Designing a minibinder for protein N-terminal glutamine amidohydrolase

How can a small protein grip a surface built largely of loops, where oily side chains, charged groups and exposed backbone lie close together? Covering nonpolar surface is generally favorable, but a polar group stripped of water needs a new partner. This site on protein N-terminal glutamine amidohydrolase from Agaricomycetidae poses that problem to an 84-residue minibinder.

Target sequence: MMLPPSCPISTYTSCYCEENIYLLAQQFSGDPKIVEAWDIFVVFISNNTKTVALWNQKLAHEPSRPVVWDYHVLLVLRPHSFAIQAHPAPINIITSSKAPSYGQNTTWAYDFDTQLDLPCTLEEYLNKTFMDVDPRFQSLFRVIPGNVFLDNFASDRSHMLLAFDNSIGGPLQYSSPPPLYAPICGAVAAKRGITHNLMSSFVSMDQNEESYGIVLDRQALYWWIDDGSTGKV

Starting binder: MSKFVYVAAGVYFDAEISDEDPAEFFLTADNEGSYLSKEEANELVAKFLDKNGIDYETNDDGNLVFSITEEQMVDLIESLRARL

Folding the sequences together gives this model.
Amino acid sequence: MMLPPSCPISTYTSCYCEENIYLLAQQFSGDPKIVEAWDIFVVFISNNTKTVALWNQKLAHEPSRPVVWDYHVLLVLRPHSFAIQAHPAPINIITSSKAPSYGQNTTWAYDFDTQLDLPCTLEEYLNKTFMDVDPRFQSLFRVIPGNVFLDNFASDRSHMLLAFDNSIGGPLQYSSPPPLYAPICGAVAAKRGITHNLMSSFVSMDQNEESYGIVLDRQALYWWIDDGSTGKV
Amino acid sequence: MSKFVYVAAGVYFDAEISDEDPAEFFLTADNEGSYLSKEEANELVAKFLDKNGIDYETNDDGNLVFSITEEQMVDLIESLRARL
């Protein structure tokens, strides 16, 4: 089994999960060893009511209690199809009743806010983070290729500004301090003059001309793992 | 699932689903760990509650305590955000 890279020490800004993951995706995309072995994906988790329930989150008051987010973001590394084919299991071992020890490659999840290992397998992450809950708390998953996210994402951080009364001269305040580095604007977004598309193009689970990647429910995301292992999609 | 922490736009709420009506939530606007001061958070939440005619109390810790519907919870989060 090919092991994923350790999560590097990087800038972390509370409440700016999309930017924390942008930096991680950027760092992984710049490492030839990673790009040769892994396909990088960014996953936005949300739903129509902005009420997705996640277990094993650091902000939980108790281990059995979920945290409900308006949205959340993680990075996923899926084995590159060439890396899988470079180490195929022998055919006679594949027909064995033993668990295969060759050619097995696993998809890994990087969630900075999880109480689980960082990284952990995506299967373990899904099993321990999402439970059977009332539909209003169920998650949808926007799965986006890392390069598409890096090129097209832009945030001016306006979604974090609070609705104080501006007409009377009240100051504009963030609900949480933004990162010290300049607002993120991917190269393609910049060419198109886009400064903020976080909510419309990434957090929204609607599919339209302004959105990226594919939207999956949890069962479809499990199938997506298997398709990657066989080289499909 | 009956109790949870709700986090939206960097604002934190302790929430419990009503035993009597699962479409109703009891919320405490507890912003411990939030960047906002208690006074700032209370001002924003109280503005929404007053505008919508929702009764609330202040507990011994100075946090607003109130009851809202699922529809009102979505409206609350939207009301906390400035619109550009």

All structures and binding effects here are a computational model's plausible guesses, and none has been measured. Each variant is made from the current lead and compared with it. Replacements are always in the binder.

Binder Y12, in strand 2, only grazes target S14, C15 and L59. What does Y12F do?

Result: It is predicted to strengthen binding and becomes the current lead. F12 rests against target C15 and L59. Elsewhere, binder K47 gains a hydrogen bond to the target backbone and binder V5 loses one. Closer packing of the ring may help in this setting, though the hydroxyl need not be harmful in itself.

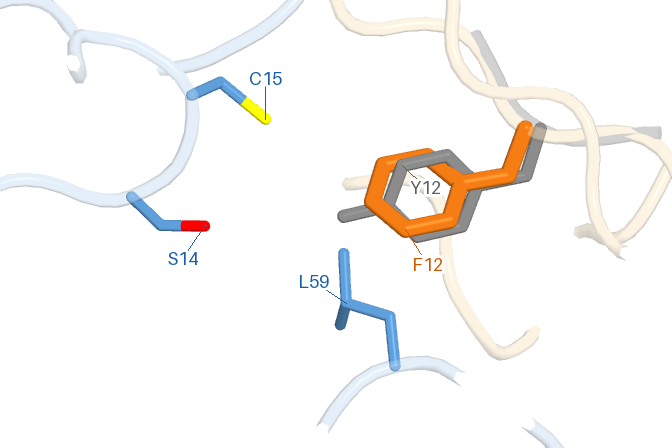
Y12F beside target S14, C15 and L59, with the old side chain gray, the new one orange and target residues blue. Here and below, any dashes link polar atoms that lie close in one sampled model; the text follows the consensus of the predictions, so the two can differ.

In strand 1, binder K3 lies against target R65, another positive charge. How does K3V fare?

Result: The predicted effect is strongly negative, so K3 stays. The variant cannot be placed on the target with confidence, leaving no contacts to explain the loss.

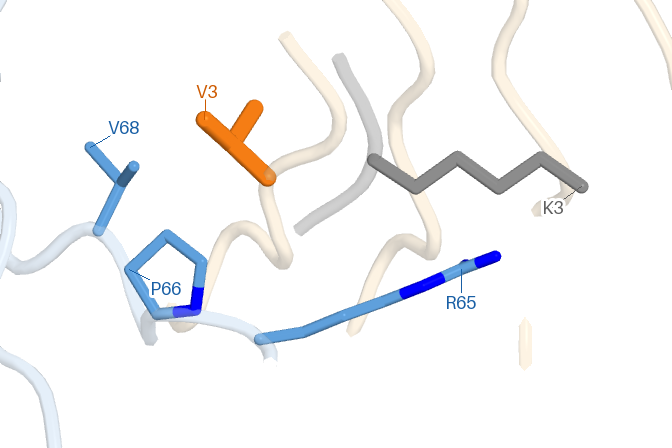
K3V with target R65, P66 and V68.

Binder E70, in helix 2, touches target R136 and forms a salt bridge with it. What follows from E70F?

Result: Predicted binding strengthens, and F70 is carried forward. The ring contacts target T49, T51, R136 and F137. This broader packing probably outweighs the salt bridge, which may be worth little in competition with water.

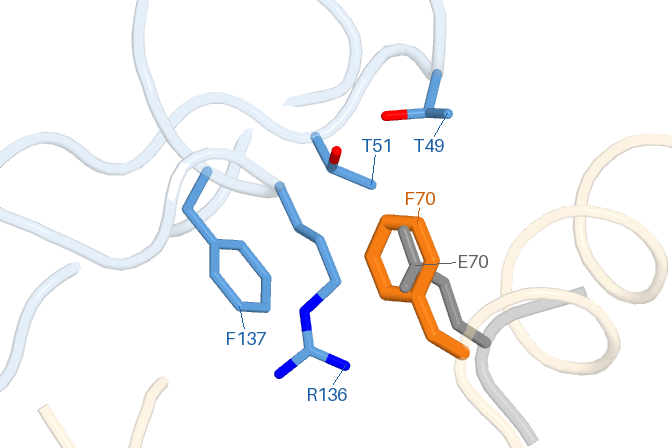
E70F with target T49, T51, R136 and F137.

Binder F12 sits against target C15 and L59. With F70 present, what does the reversal F12Y do?

Result: Predicted binding is about the same, and F12 stays. Tyrosine still meets target L59, so the earlier advantage of phenylalanine seems to depend on context.

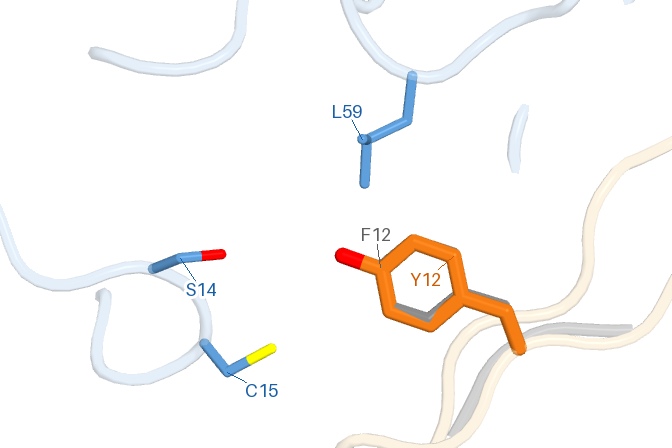
F12Y with target S14, C15 and L59.

Binder A8, in strand 1, touches target D70. What is the effect of A8Y?

Result: It is predicted to weaken binding greatly and is dropped. Y8 still touches target D70, but binder R81 loses its salt bridge to that residue, and binder I17 and K47 also lose contacts. The bulky ring may force the surrounding interface to shift.

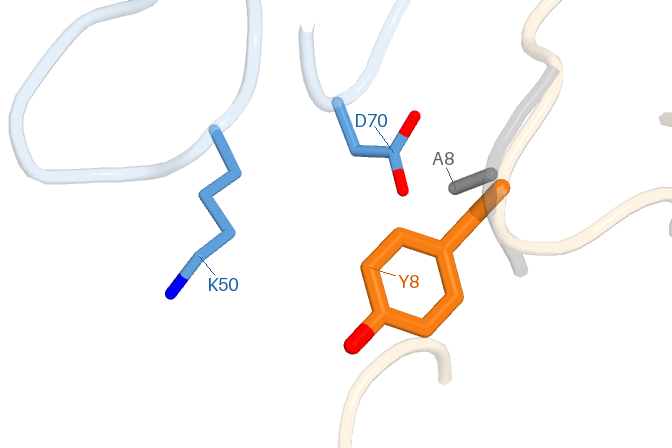
A8Y with target K50 and D70.

The backbone of binder A9, in a loop, hydrogen-bonds to target D70 and S175. How does A9N compare?

Result: The predicted effect is neutral, and A9 remains. Of the two bonds, N9 keeps only that to target S175. Binder M1 gains a contact while binder I17 loses one, so small changes may cancel.

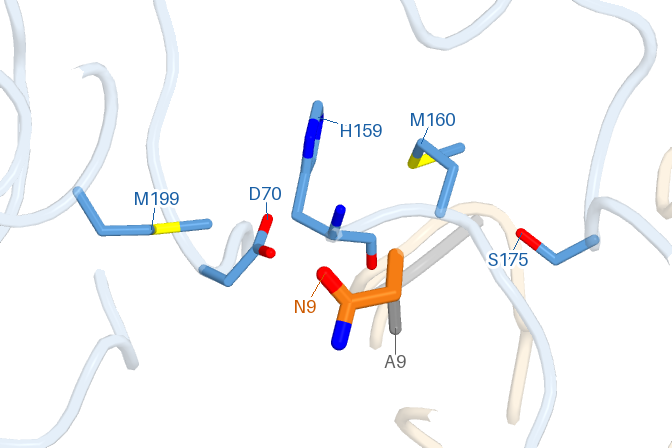
A9N with target D70, H159 and S175.

Binder V5, in strand 1, touches target H61 and pairs its backbone with target P66 and V68, while binder I77, in helix 2, has no lasting contact. What does V5I/I77R do?

Result: The predicted effect is positive, and both replacements join the current lead. I5 keeps the backbone pairing and contacts target L59, A60, R65 and V67. R77 hydrogen-bonds to the backbone of target T49 and K50 and lies against target K50 and D70. The larger isoleucine plausibly fills space beside the paired strands, but this variant cannot separate the two contributions.

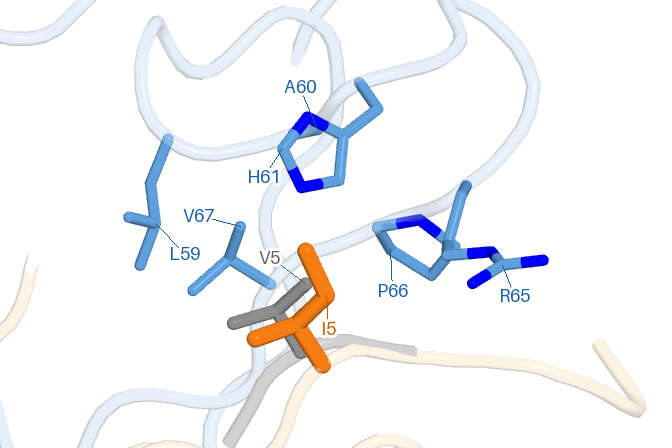
V5I with target L59, A60, H61, R65 and V67.

Binder E40, in helix 1, leans on target F164 and hydrogen-bonds to target Q173. What happens with E40I?

Result: Predicted binding hardly moves, and E40 stays. I40 only brushes target Q173, while binder L36 gains contact with target S175. The glutamate's interactions appear dispensable.

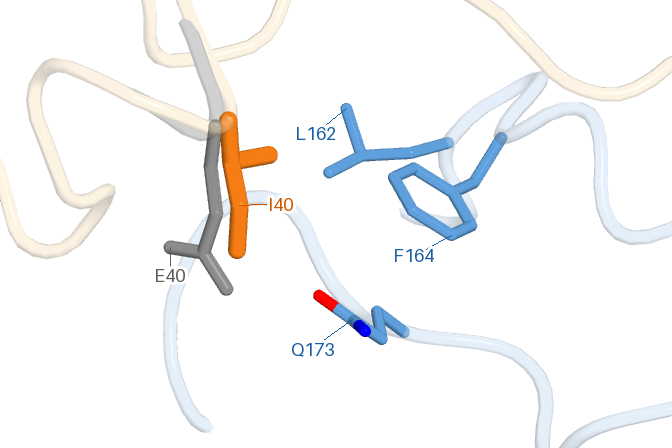
E40I with target L162, F164 and Q173.

In strand 1, binder F4 contacts target P66, V68 and F137, while binder V7 touches target W69 and pairs its backbone with target V68. How does F4K/V7T fare?

Result: A large weakening of binding is predicted, and neither replacement is kept. K4 retains target P66 and V68 but loses F137. T7 adds a hydrogen bond to the backbone of target V68 but loses W69, and binder M1 sheds much of its packing. Polar side chains probably suit this nonpolar patch poorly, although neither replacement can be blamed alone.

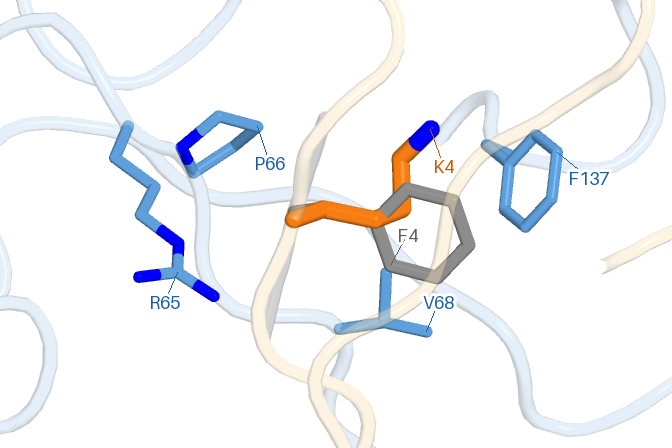
F4K with target R65, P66, V68 and F137.

Binder E40 still meets target F164 and Q173. What does the aromatic replacement E40F do?

Result: The predicted effect is negligible, leaving the current lead unchanged. F40 contacts target L162 and Q173, but binder E43 and L44 lose touch with target F164. The ring seems to trade one set of contacts for another.

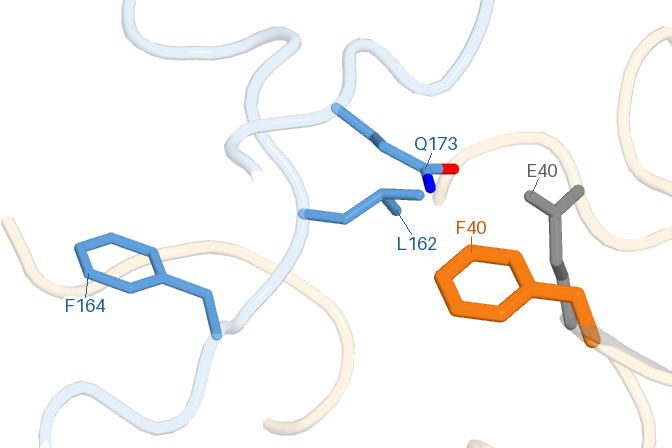
E40F with target L162, F164 and Q173.

Binder F25, in strand 3, rests on target R136 and F137. What comes of F25Y?

Result: Binding is predicted to stay much the same, and F25 is retained. Y25 keeps target F137 but loses R136. The ring common to both residues may be what matters.

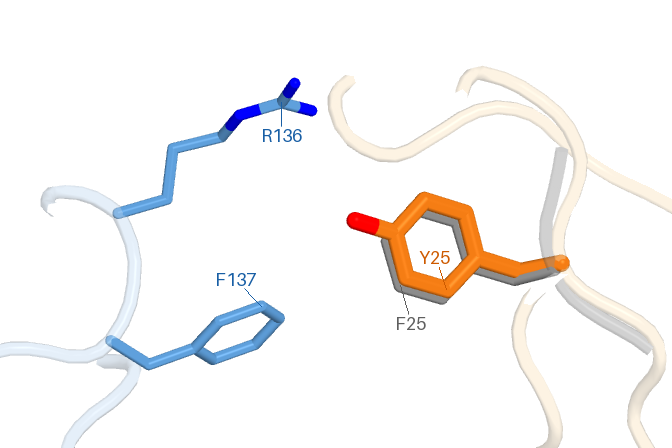
F25Y with target R136 and F137.

Binder L84, at the end of the chain, touches target L161. How does L84S compare?

Result: No real change in binding is predicted, and L84 stays. S84 makes no persistent contact, which suggests that packing by this terminal side chain adds little.

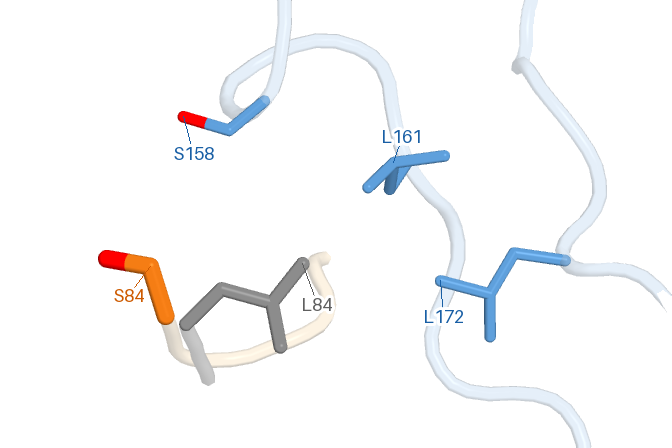
L84S with target S158, L161 and L172.

Binder R77 bonds to the backbone of target T49 and K50 and touches target D70. What is the effect of R77N?

Result: Predicted binding holds level, and R77 remains. N77 only skims target D70, while binder K47 and V74 gain contacts. Either these compensate, or the earlier paired gain owes more to binder I5.

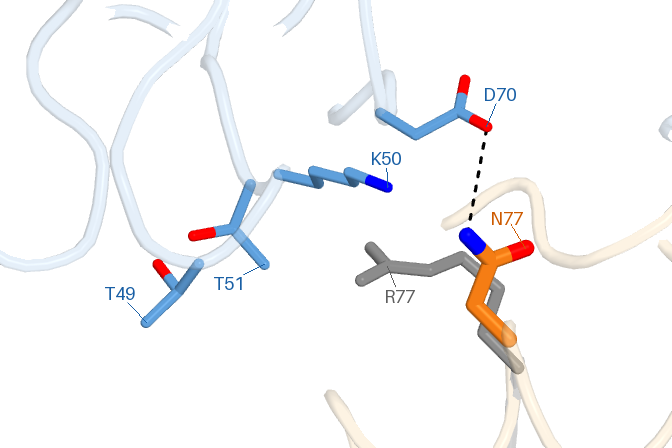
R77N with target T49, K50, T51 and D70.

Binder K47, in helix 1, has only glancing contact with target A163 and D165. What does K47M do?

Result: The predicted effect is neutral, so K47 is kept. M47 lies against target D165, but an acidic loop residue probably offers methionine little nonpolar surface.

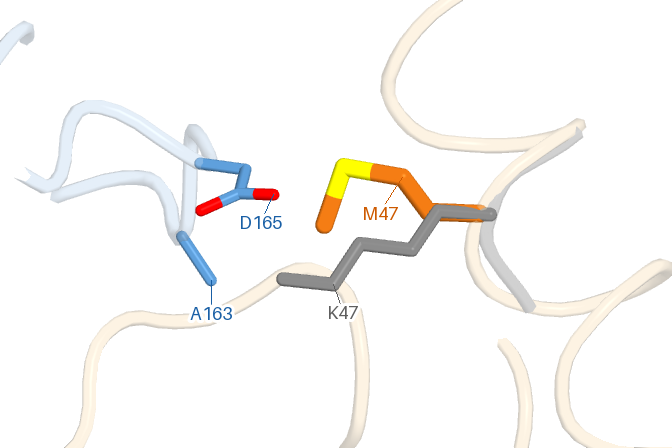
K47M with target A163 and D165.

Binder R81, in the loop after helix 2, forms a salt bridge with target D70 close to the positive target K50. How does R81H fare?

Result: Binding is predicted to be essentially unchanged, and R81 stays. H81 hydrogen-bonds to the backbone of target H159, and binder E78 forms a salt bridge with target K50. Together with reduced repulsion, these may offset the lost charge pair.

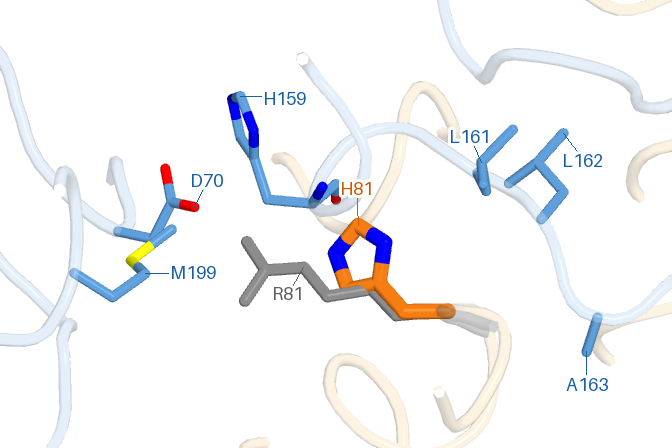
R81H with target D70, H159 and L161.

The best design overall carries V5I/Y12F/E70F/I77R. It is predicted to bind far better than the start, and its interface is modelled with confidence.

Final binder: MSKFIYVAAGVFFDAEISDEDPAEFFLTADNEGSYLSKEEANELVAKFLDKNGIDYETNDDGNLVFSITFEQMVDLRESLRARL

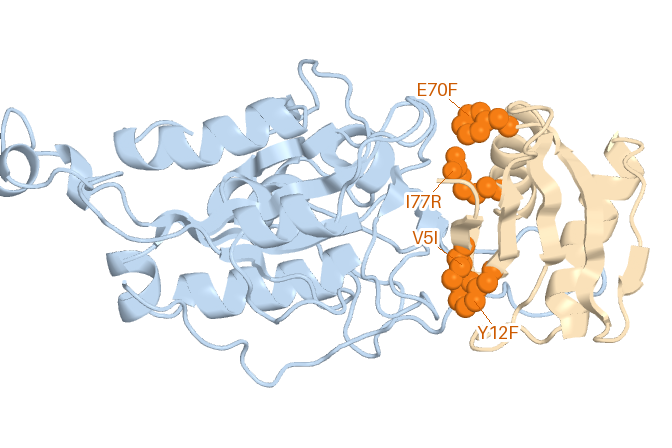
The whole final complex, with the target pale blue, the binder pale orange and side chains that differ from the start as orange spheres.

The predictions favor a binder whose first strand pairs with the backbone of target P66 and V68 and offers nonpolar side chains: phenylalanine at position 4, isoleucine at 5 and valine at 7, although these are tested only in paired replacements. They also favor phenylalanine over glutamate at binder position 70, where it joins binder M1, F4, F25 and M73 around target F137. Either phenylalanine or tyrosine serves at binder positions 12 and 25 once F70 is present, and positions 9, 40, 47, 77, 81 and 84 tolerate the alternatives tried. The binder changes that the predictions warn against are a bulky ring at position 8, valine in place of K3, and polar side chains at positions 4 and 7 together.